Scientist: The target is 2-amino-4-hydroxy-6-hydroxymethyldihydropteridine pyrophosphokinase from unclassified Verrucomicrobiota.

Target sequence: MPIGIALGSNLGESKMILKKSIEELLTIHNGAPETFLRSSFYKTAPLDCPLGSPPFLNAAIQLETQLSPYEVLVFLQAMELQAGRPNKRDFHAPRTLDLDLLYYNSITIVSPQLVLPHPRIQHRFFVLKPLVDINPDLILPGWEKTAASYLELLETTDI

Starting minibinder: MLKFDKNMTKEERREALREAFREVQEEWRKNMPDANFSDEKLEALVERMAEAMDKFDEKFDELFQ

In silico complex, binder last:
């Protein structure tokens, strides 16, 4: 099952942290090497962070897995904790590693633990930009446009 | 990071995974008690992840011997 994951970091050695995170995610890839897709790294402004926060480094990947959506969620959360994630209740703190499950094939989930597709992809430049790197033609359940089209809308609307 | 030393035995890898997943389980029990993240589910996940990592290591060794 193809899954999309967003990665972000703005605390510590962010580039090395993201590289190591991608290497860990590769260990659960159950497909041909060429079906493991990864974006470039993008530097973005720290949205809703304390003044003086460093910029985020963001990426996206797509991999194949036989893990269930909740098994993937637990794996991602374990990676975040091992990387030394700050207090979860402080949404404005800098983050060593932030991992979001964006989509799991074409399924829809709405639960307290997990909402798929991730509900804010279409409005987040730091997710859409790297996602378009790996799949510009992506259309998730409930979408009326491709990822590339949504990215274009954000870039023209902000100007 | 969850990716551990290449020299870990299979049993050492399982224990490291179990420790990491127990931290997540504790967070769920505190913040999302209705999610029912049981010890049985935790052990099943440890076995699935350890098997996946073992298979990845075997493929890596075959490619780079």

Colleague: Every structure and binding change here is a computed prediction, not a measurement.

Scientist: The first round changes the binder's glutamate 27 to arginine and arginine 48 to tryptophan. Glu27, in the first helix, grazes the target's Leu81 and Lys88. Arg48, in the second, touches its Leu67, salt-bridges to Glu71 and hydrogen-bonds to the Gln66 backbone. Is this bad news for predicted binding?

Colleague: Yes, very bad, so the starting design remains the parent. No reliable bound arrangement emerges. Tryptophan cannot replace the salt bridge, which may explain it, though either substitution could be responsible.

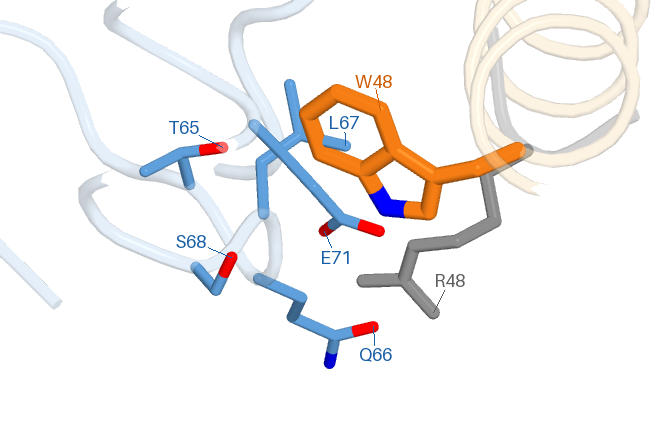
Arginine 48 to tryptophan near the target's Gln66, Leu67 and Glu71, with the old side chain gray, the new one orange and target residues blue. Throughout, dashed lines are the polar contacts of just the one model drawn; the discussion ignores those that don't recur across predictions.

Scientist: In the loop between the binder's helices, methionine 32 goes to phenylalanine and phenylalanine 37 to lysine. They rest against the target's Gln113 and Val74, respectively. Is predicted binding stronger or weaker?

Colleague: Much weaker, and the parent stays. The binder's placement becomes uncertain. I suspect that charged lysine is a poor cover for the target's greasy Val74.

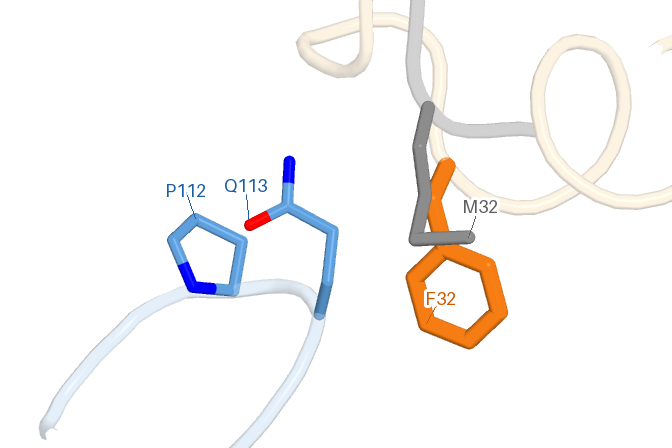
Methionine 32 to phenylalanine beside the target's Pro112 and Gln113.

Scientist: Take lysine 3 to asparagine and alanine 35 to valine. The binder's Lys3 lies against the target's Glu24, hydrogen-bonding to it through the backbone, while loop residue Ala35 touches the target's Gln113. Is the pair predicted to be deleterious?

Colleague: No, it is advantageous, and this becomes the parent. Asn3 only brushes the target's Glu24, Val35 keeps the Gln113 contact, and the binder's Met32 now reaches the target's Pro112. Branched valine may settle the loop, but the contacts don't clearly explain the gain.

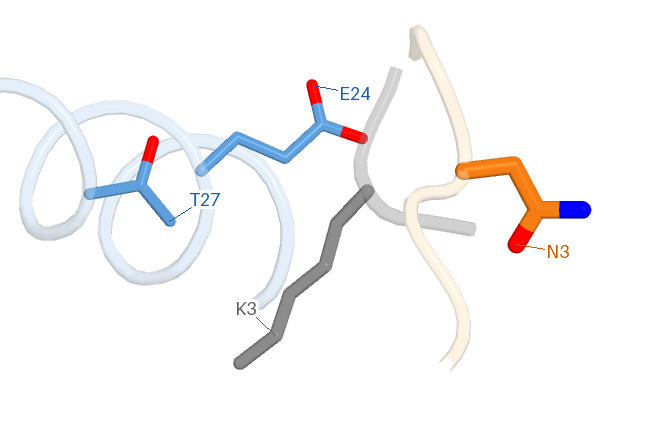
Lysine 3 to asparagine near the target's Glu24 and Thr27.

Scientist: Now methionine 1 to glutamate and phenylalanine 37 to asparagine. The binder's Met1 lies along the target's Ile17, Lys20 and Ser21, and Phe37 covers its Val74. Does the modelled binder hold on more or less avidly?

Colleague: Far less avidly, it seems, so neither is kept. There is no trustworthy docking. Both substitutions make a hydrophobic contact polar, and losing the binder's Phe37 again makes that position a suspect.

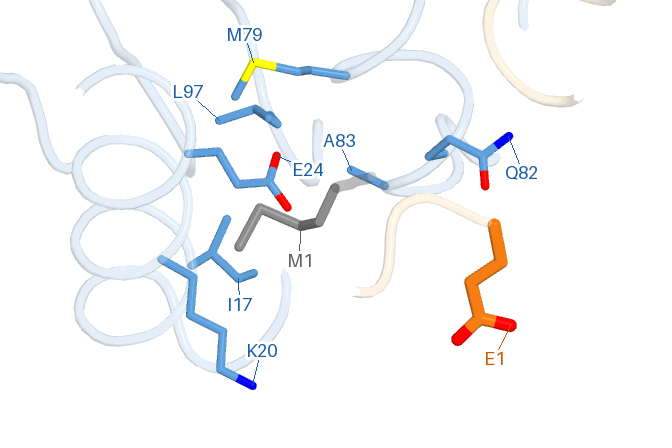
Methionine 1 to glutamate near the target's Ile17, Lys20 and Met79.

Scientist: What about valine 24 to asparagine and methionine 53 to histidine? In the binder's first helix, Val24 sits against the target's Val74, Gln77 and Ala78. In the second, Met53 skims the target's Thr27 and Phe75. Bad news for predicted binding?

Colleague: Yes, very, and the parent stands. The complex has no dependable geometry. Burying asparagine on that largely nonpolar patch would probably cost it hydrogen bonds to water, though the histidine may contribute.

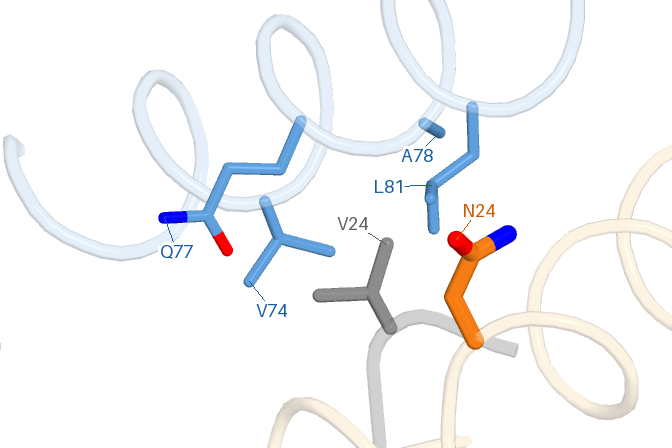
Valine 24 to asparagine facing the target's Val74, Gln77 and Ala78.

Scientist: This round pairs methionine 32 to phenylalanine with methionine 49 to valine. The binder's Met32 touches the target's Pro112 and Gln113, and Met49, in the second helix, touches its Ile28, Leu67 and Phe75. Stronger or weaker in the prediction?

Colleague: Stronger, and both carry forward. Phe32 keeps its partners, while Val49 gives up only the target's Ile28. The binder's Trp28, Ala52 and Met53 gain the target's Tyr70, Ile28 and Thr27, respectively, while Phe21 loses its Val74 contact and Val35 its Gln113 contact. The smaller valine may let the helix settle differently. Since Phe32 is acceptable here, Lys37 looks the likelier problem in the second round.

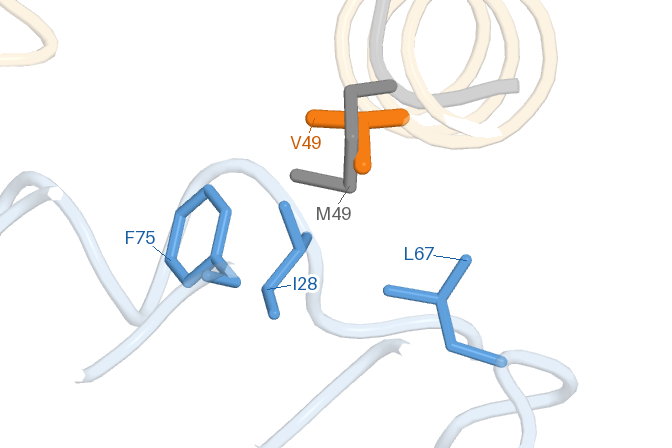
Methionine 49 to valine among the target's Ile28, Leu67 and Phe75.

Scientist: Consider leucine 2 to methionine, alanine 52 to valine, methionine 53 to leucine and phenylalanine 60 to tryptophan. The binder's Leu2 contacts the target's Phe75, Ala78 and Met79. Along the second helix, Ala52 meets the target's Ile28, Met53 its Thr27, Ile28 and Phe75, and Phe60 its Pro33. Is the set predicted to be deleterious?

Colleague: No, it is neutral, so the parent stays. Met2 keeps the same partners and Val52 adds the target's Leu67, but Leu53 retains only Thr27 and Trp60 has no lasting contact. Gains and losses may cancel.

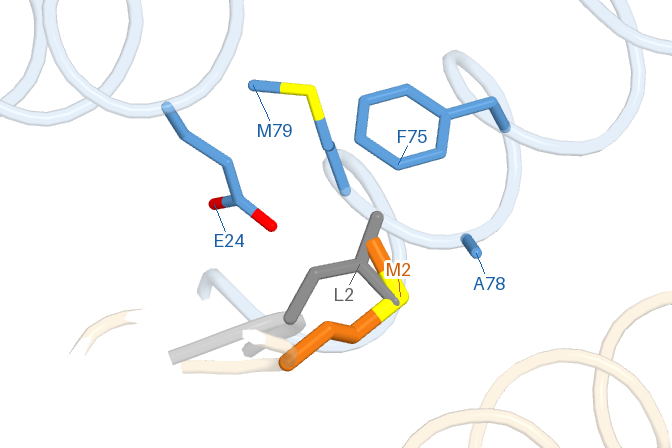
Leucine 2 to methionine by the target's Phe75, Ala78 and Met79.

Scientist: And aspartate 57 to alanine with phenylalanine 60 to tryptophan? The binder's Asp57 has no regular target partner, and Phe60 leans on the target's Pro33. More or less avid in the model?

Colleague: Apparently neither, and we keep the parent. Neither new side chain holds on to the target, suggesting that the Pro33 contact from position 60 is dispensable.

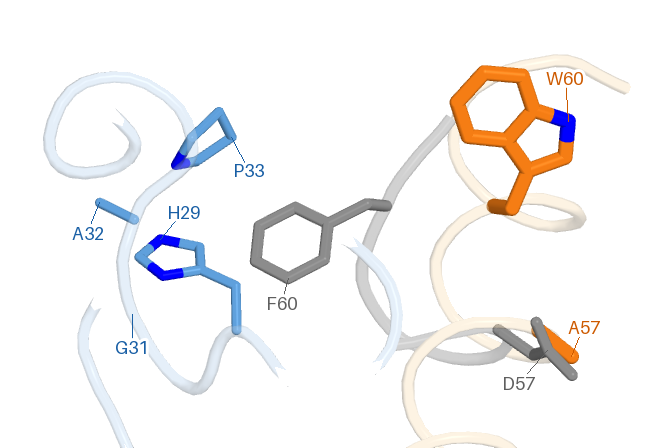
Phenylalanine 60 to tryptophan and aspartate 57 to alanine near the target's Gly31, Ala32 and Pro33.

Scientist: Next, leucine 2 to arginine and leucine 45 to asparagine. The binder's Leu2 nestles against the target's Phe75, Ala78 and Met79, and Leu45, in the second helix, against its Glu71 and Val74. Is that bad news for predicted binding?

Colleague: Yes, severely so, and both are dropped. No convincing complex forms. Putting a charge and an amide against hydrophobic surface is the likely cost, though their shares can't be separated.

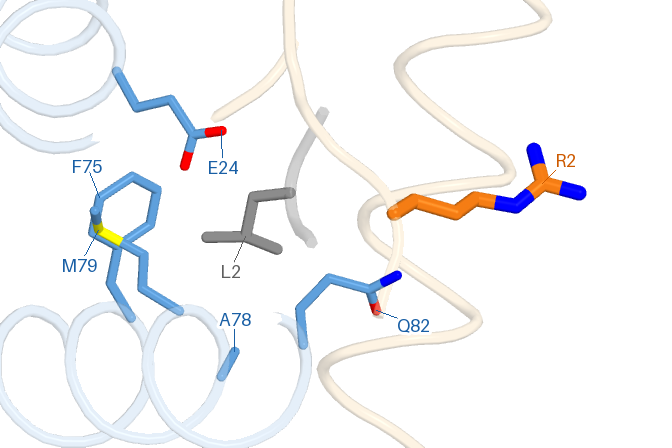
Leucine 2 to arginine near the target's Phe75, Ala78 and Met79.

Scientist: Back in the binder's loop, phenylalanine 32 goes to tyrosine and phenylalanine 37 to proline. Phe32 touches the target's Pro112 and Gln113, and Phe37 its Val74. Is computed binding stronger or weaker?

Colleague: Much weaker, leaving the parent in place. Tyr32 keeps both contacts, but Pro37 comes away from the target's Val74, and the binder's Trp28 loses the target's Tyr70. Every replacement of Phe37 has accompanied a large loss, so its ring probably matters, although it never changes alone.

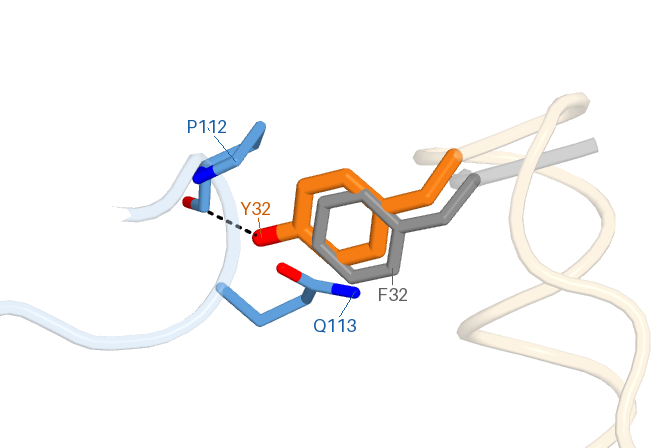
Phenylalanine 32 to tyrosine beside the target's Pro112 and Gln113.

Scientist: Take leucine 45 to methionine and alanine 52 to arginine. The binder's Leu45 contacts the target's Glu71 and Val74, and Ala52 its Ile28. Deleterious, as predicted?

Colleague: No, neutral, and the parent is unchanged. Met45 keeps its partners and adds the target's Phe75. Arg52 keeps Ile28 and hydrogen-bonds to the target's Asn30, while the binder's Met53 loses the target's Thr27 and Ile28. Methionine presumably preserves the greasy contact, and position 52 seems open enough for a long, charged side chain.

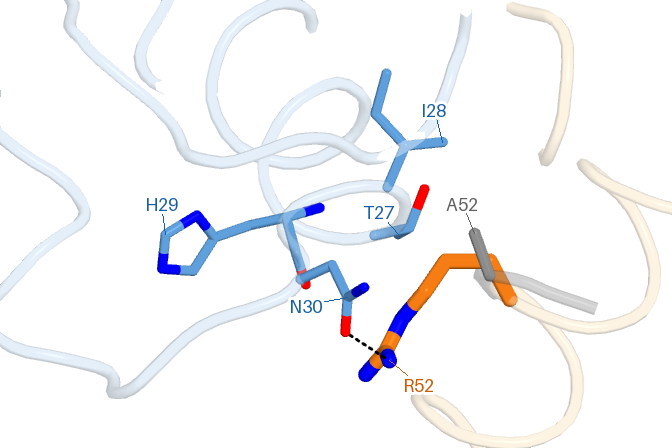
Alanine 52 to arginine near the target's Ile28 and Asn30.

Scientist: Now leucine 2 to isoleucine and alanine 52 to serine. The binder's Leu2 sits on the target's Phe75, Ala78 and Met79, and Ala52 on its Ile28. More or less avid in the prediction?

Colleague: Apparently neither, so the parent stays. Ile2 merely grazes the target's Gln82, and Ser52 its Thr27 and Ile28. New contacts from the binder's Asn3 and Phe4 to the target's Glu24 and Glu23 may compensate.

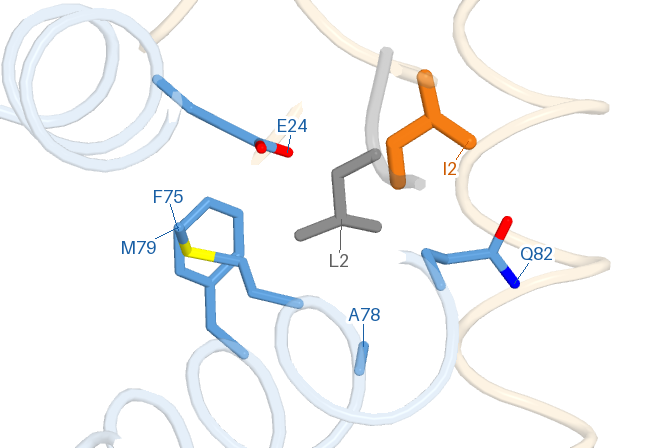
Leucine 2 to isoleucine near the target's Phe75, Met79 and Gln82.

Scientist: In the binder's first helix, phenylalanine 21 goes to arginine and glutamate 27 to alanine. Phe21 presses on the target's Phe75 and Ala78, while Glu27 just brushes its Leu81. Bad news for predicted binding?

Colleague: Yes, very bad, and neither survives. The binder finds no reliable position. Since Glu27 contributes so little contact, the likelier cause is arginine's charge in the hydrophobic centre of the interface.

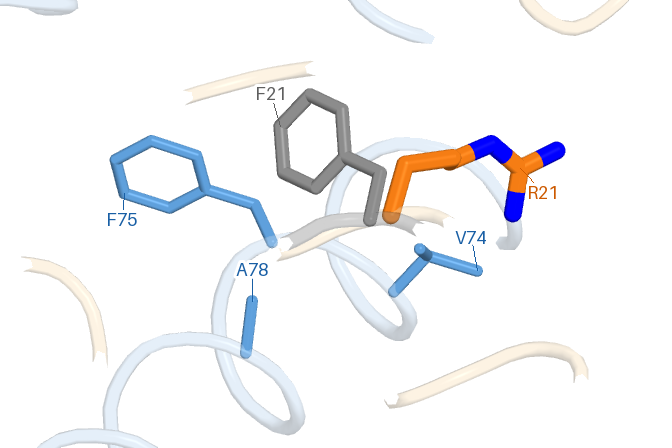
Phenylalanine 21 to arginine facing the target's Val74, Phe75 and Ala78.

Scientist: This round has phenylalanine 4 to isoleucine, glutamate 27 to tyrosine, lysine 59 to arginine and leucine 63 to phenylalanine. Of these binder residues, only Glu27 touches the target, lightly, at Leu81. Is predicted binding stronger or weaker?

Colleague: Stronger, making this the parent. Late in the second helix, Phe63 lies against the target's Leu26, His29, Ala32 and Pro33, and Arg59 hydrogen-bonds to its Gly31 backbone. Ile4 and Tyr27 only skim the target's Glu24 and Gln77. The binder's Met1 also gains a backbone hydrogen bond with the target's Met79, and its Glu23 bonds to the target's Gln82. The broad ring and long arginine plausibly extend the interface, but no substitution is isolated.

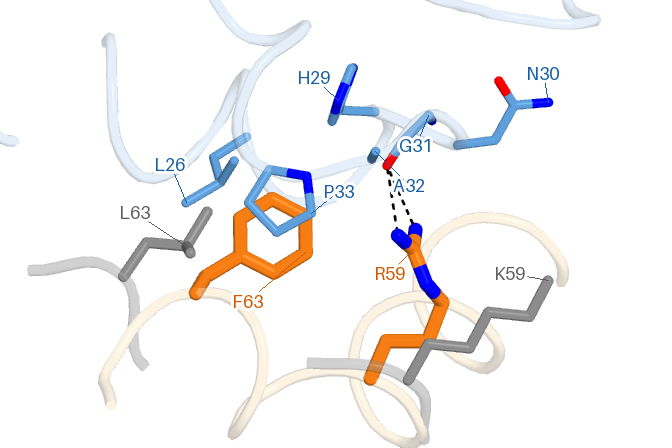
Leucine 63 to phenylalanine and lysine 59 to arginine by the target's Leu26, His29, Gly31 and Pro33.

Scientist: What about methionine 1 to leucine and glutamate 19 to histidine? The binder's Met1 touches the target's Ile17, Lys20 and Glu24, besides that backbone bond. Glu19, in the first helix, has no steady partner. Is the pair predicted to be deleterious?

Colleague: No, it is neutral, and the parent remains. Leu1 trades the target's Ile17 for Ser21 and keeps the backbone bond, while His19 hardly reaches the target's Gln82. Either hydrophobic side chain seems to serve at position 1.

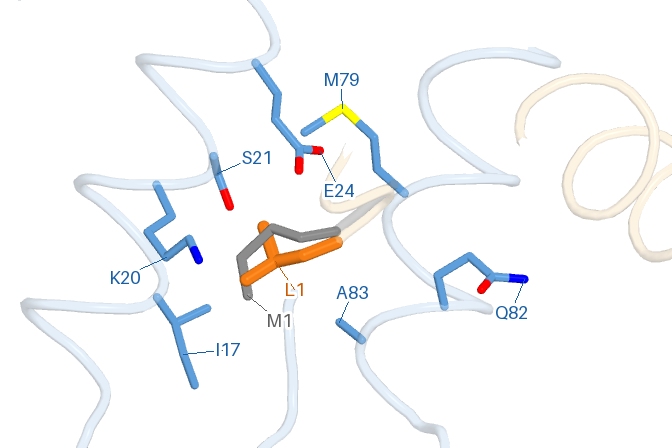
Methionine 1 to leucine near the target's Lys20, Ser21, Glu24 and Met79.

Scientist: Then glutamate 19 to lysine and phenylalanine 64 to alanine. The binder's Glu19 is clear of the target, and Phe64, in the tail, touches the target's Leu26. More or less avid in the model?

Colleague: Apparently neither, so the parent holds. Neither new residue makes a lasting contact. Perhaps the binder's Phe63 already covers the target's Leu26 well enough.

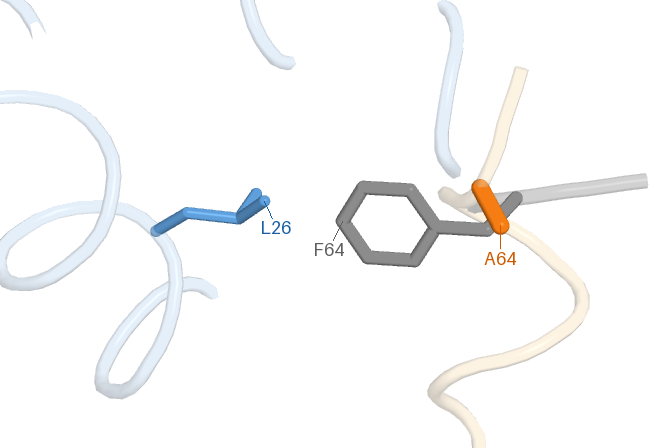
Phenylalanine 64 to alanine beside the target's Leu26.

Scientist: Which design is best overall?

Colleague: The one from round fourteen, predicted to bind far better than the start, with a confidently modelled interface. It carries Asn3, Ile4, Tyr27, Phe32, Val35, Val49, Arg59 and Phe63.

Its sequence is: MLNIDKNMTKEERREALREAFREVQEYWRKNFPDVNFSDEKLEALVERVAEAMDKFDERFDEFFQ

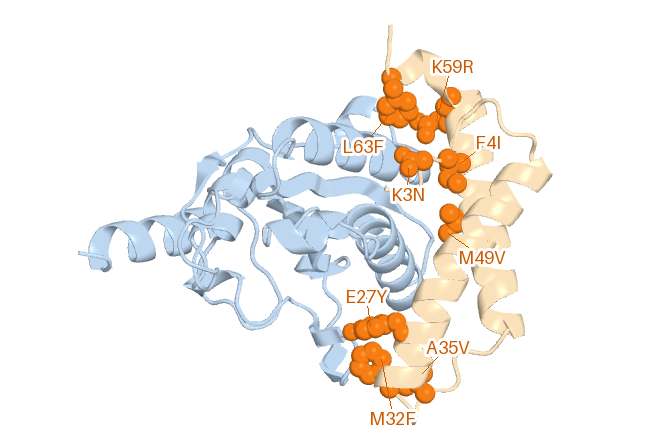
The final complex, with the target pale blue, the binder pale orange and side chains that differ from the start as orange spheres.

Scientist: What does this target want from a binder?

Colleague: The predictions favor hydrophobic cover for the target's Val74, Phe75, Ala78 and Met79, supplied by the binder's Leu2, Phe21, Val24, Phe37, Leu45 and Val49. Binder positions 28 and 32 carry aromatic rings against the target's Gln113, and position 1 suits methionine or leucine. At the edges, the favored design has Arg48 paired with the target's Glu71, Glu23 with its Gln82 and Arg85, Arg59 with its Gly31 backbone, and Phe63 against its Leu26 and Pro33.

Binder positions 19, 52, 57, 60 and 64 look forgiving. Though every round mixes substitutions, the predictions argue against removing Phe37 or Arg48, and against charged or polar side chains at binder positions 1, 2, 21, 24 and 45.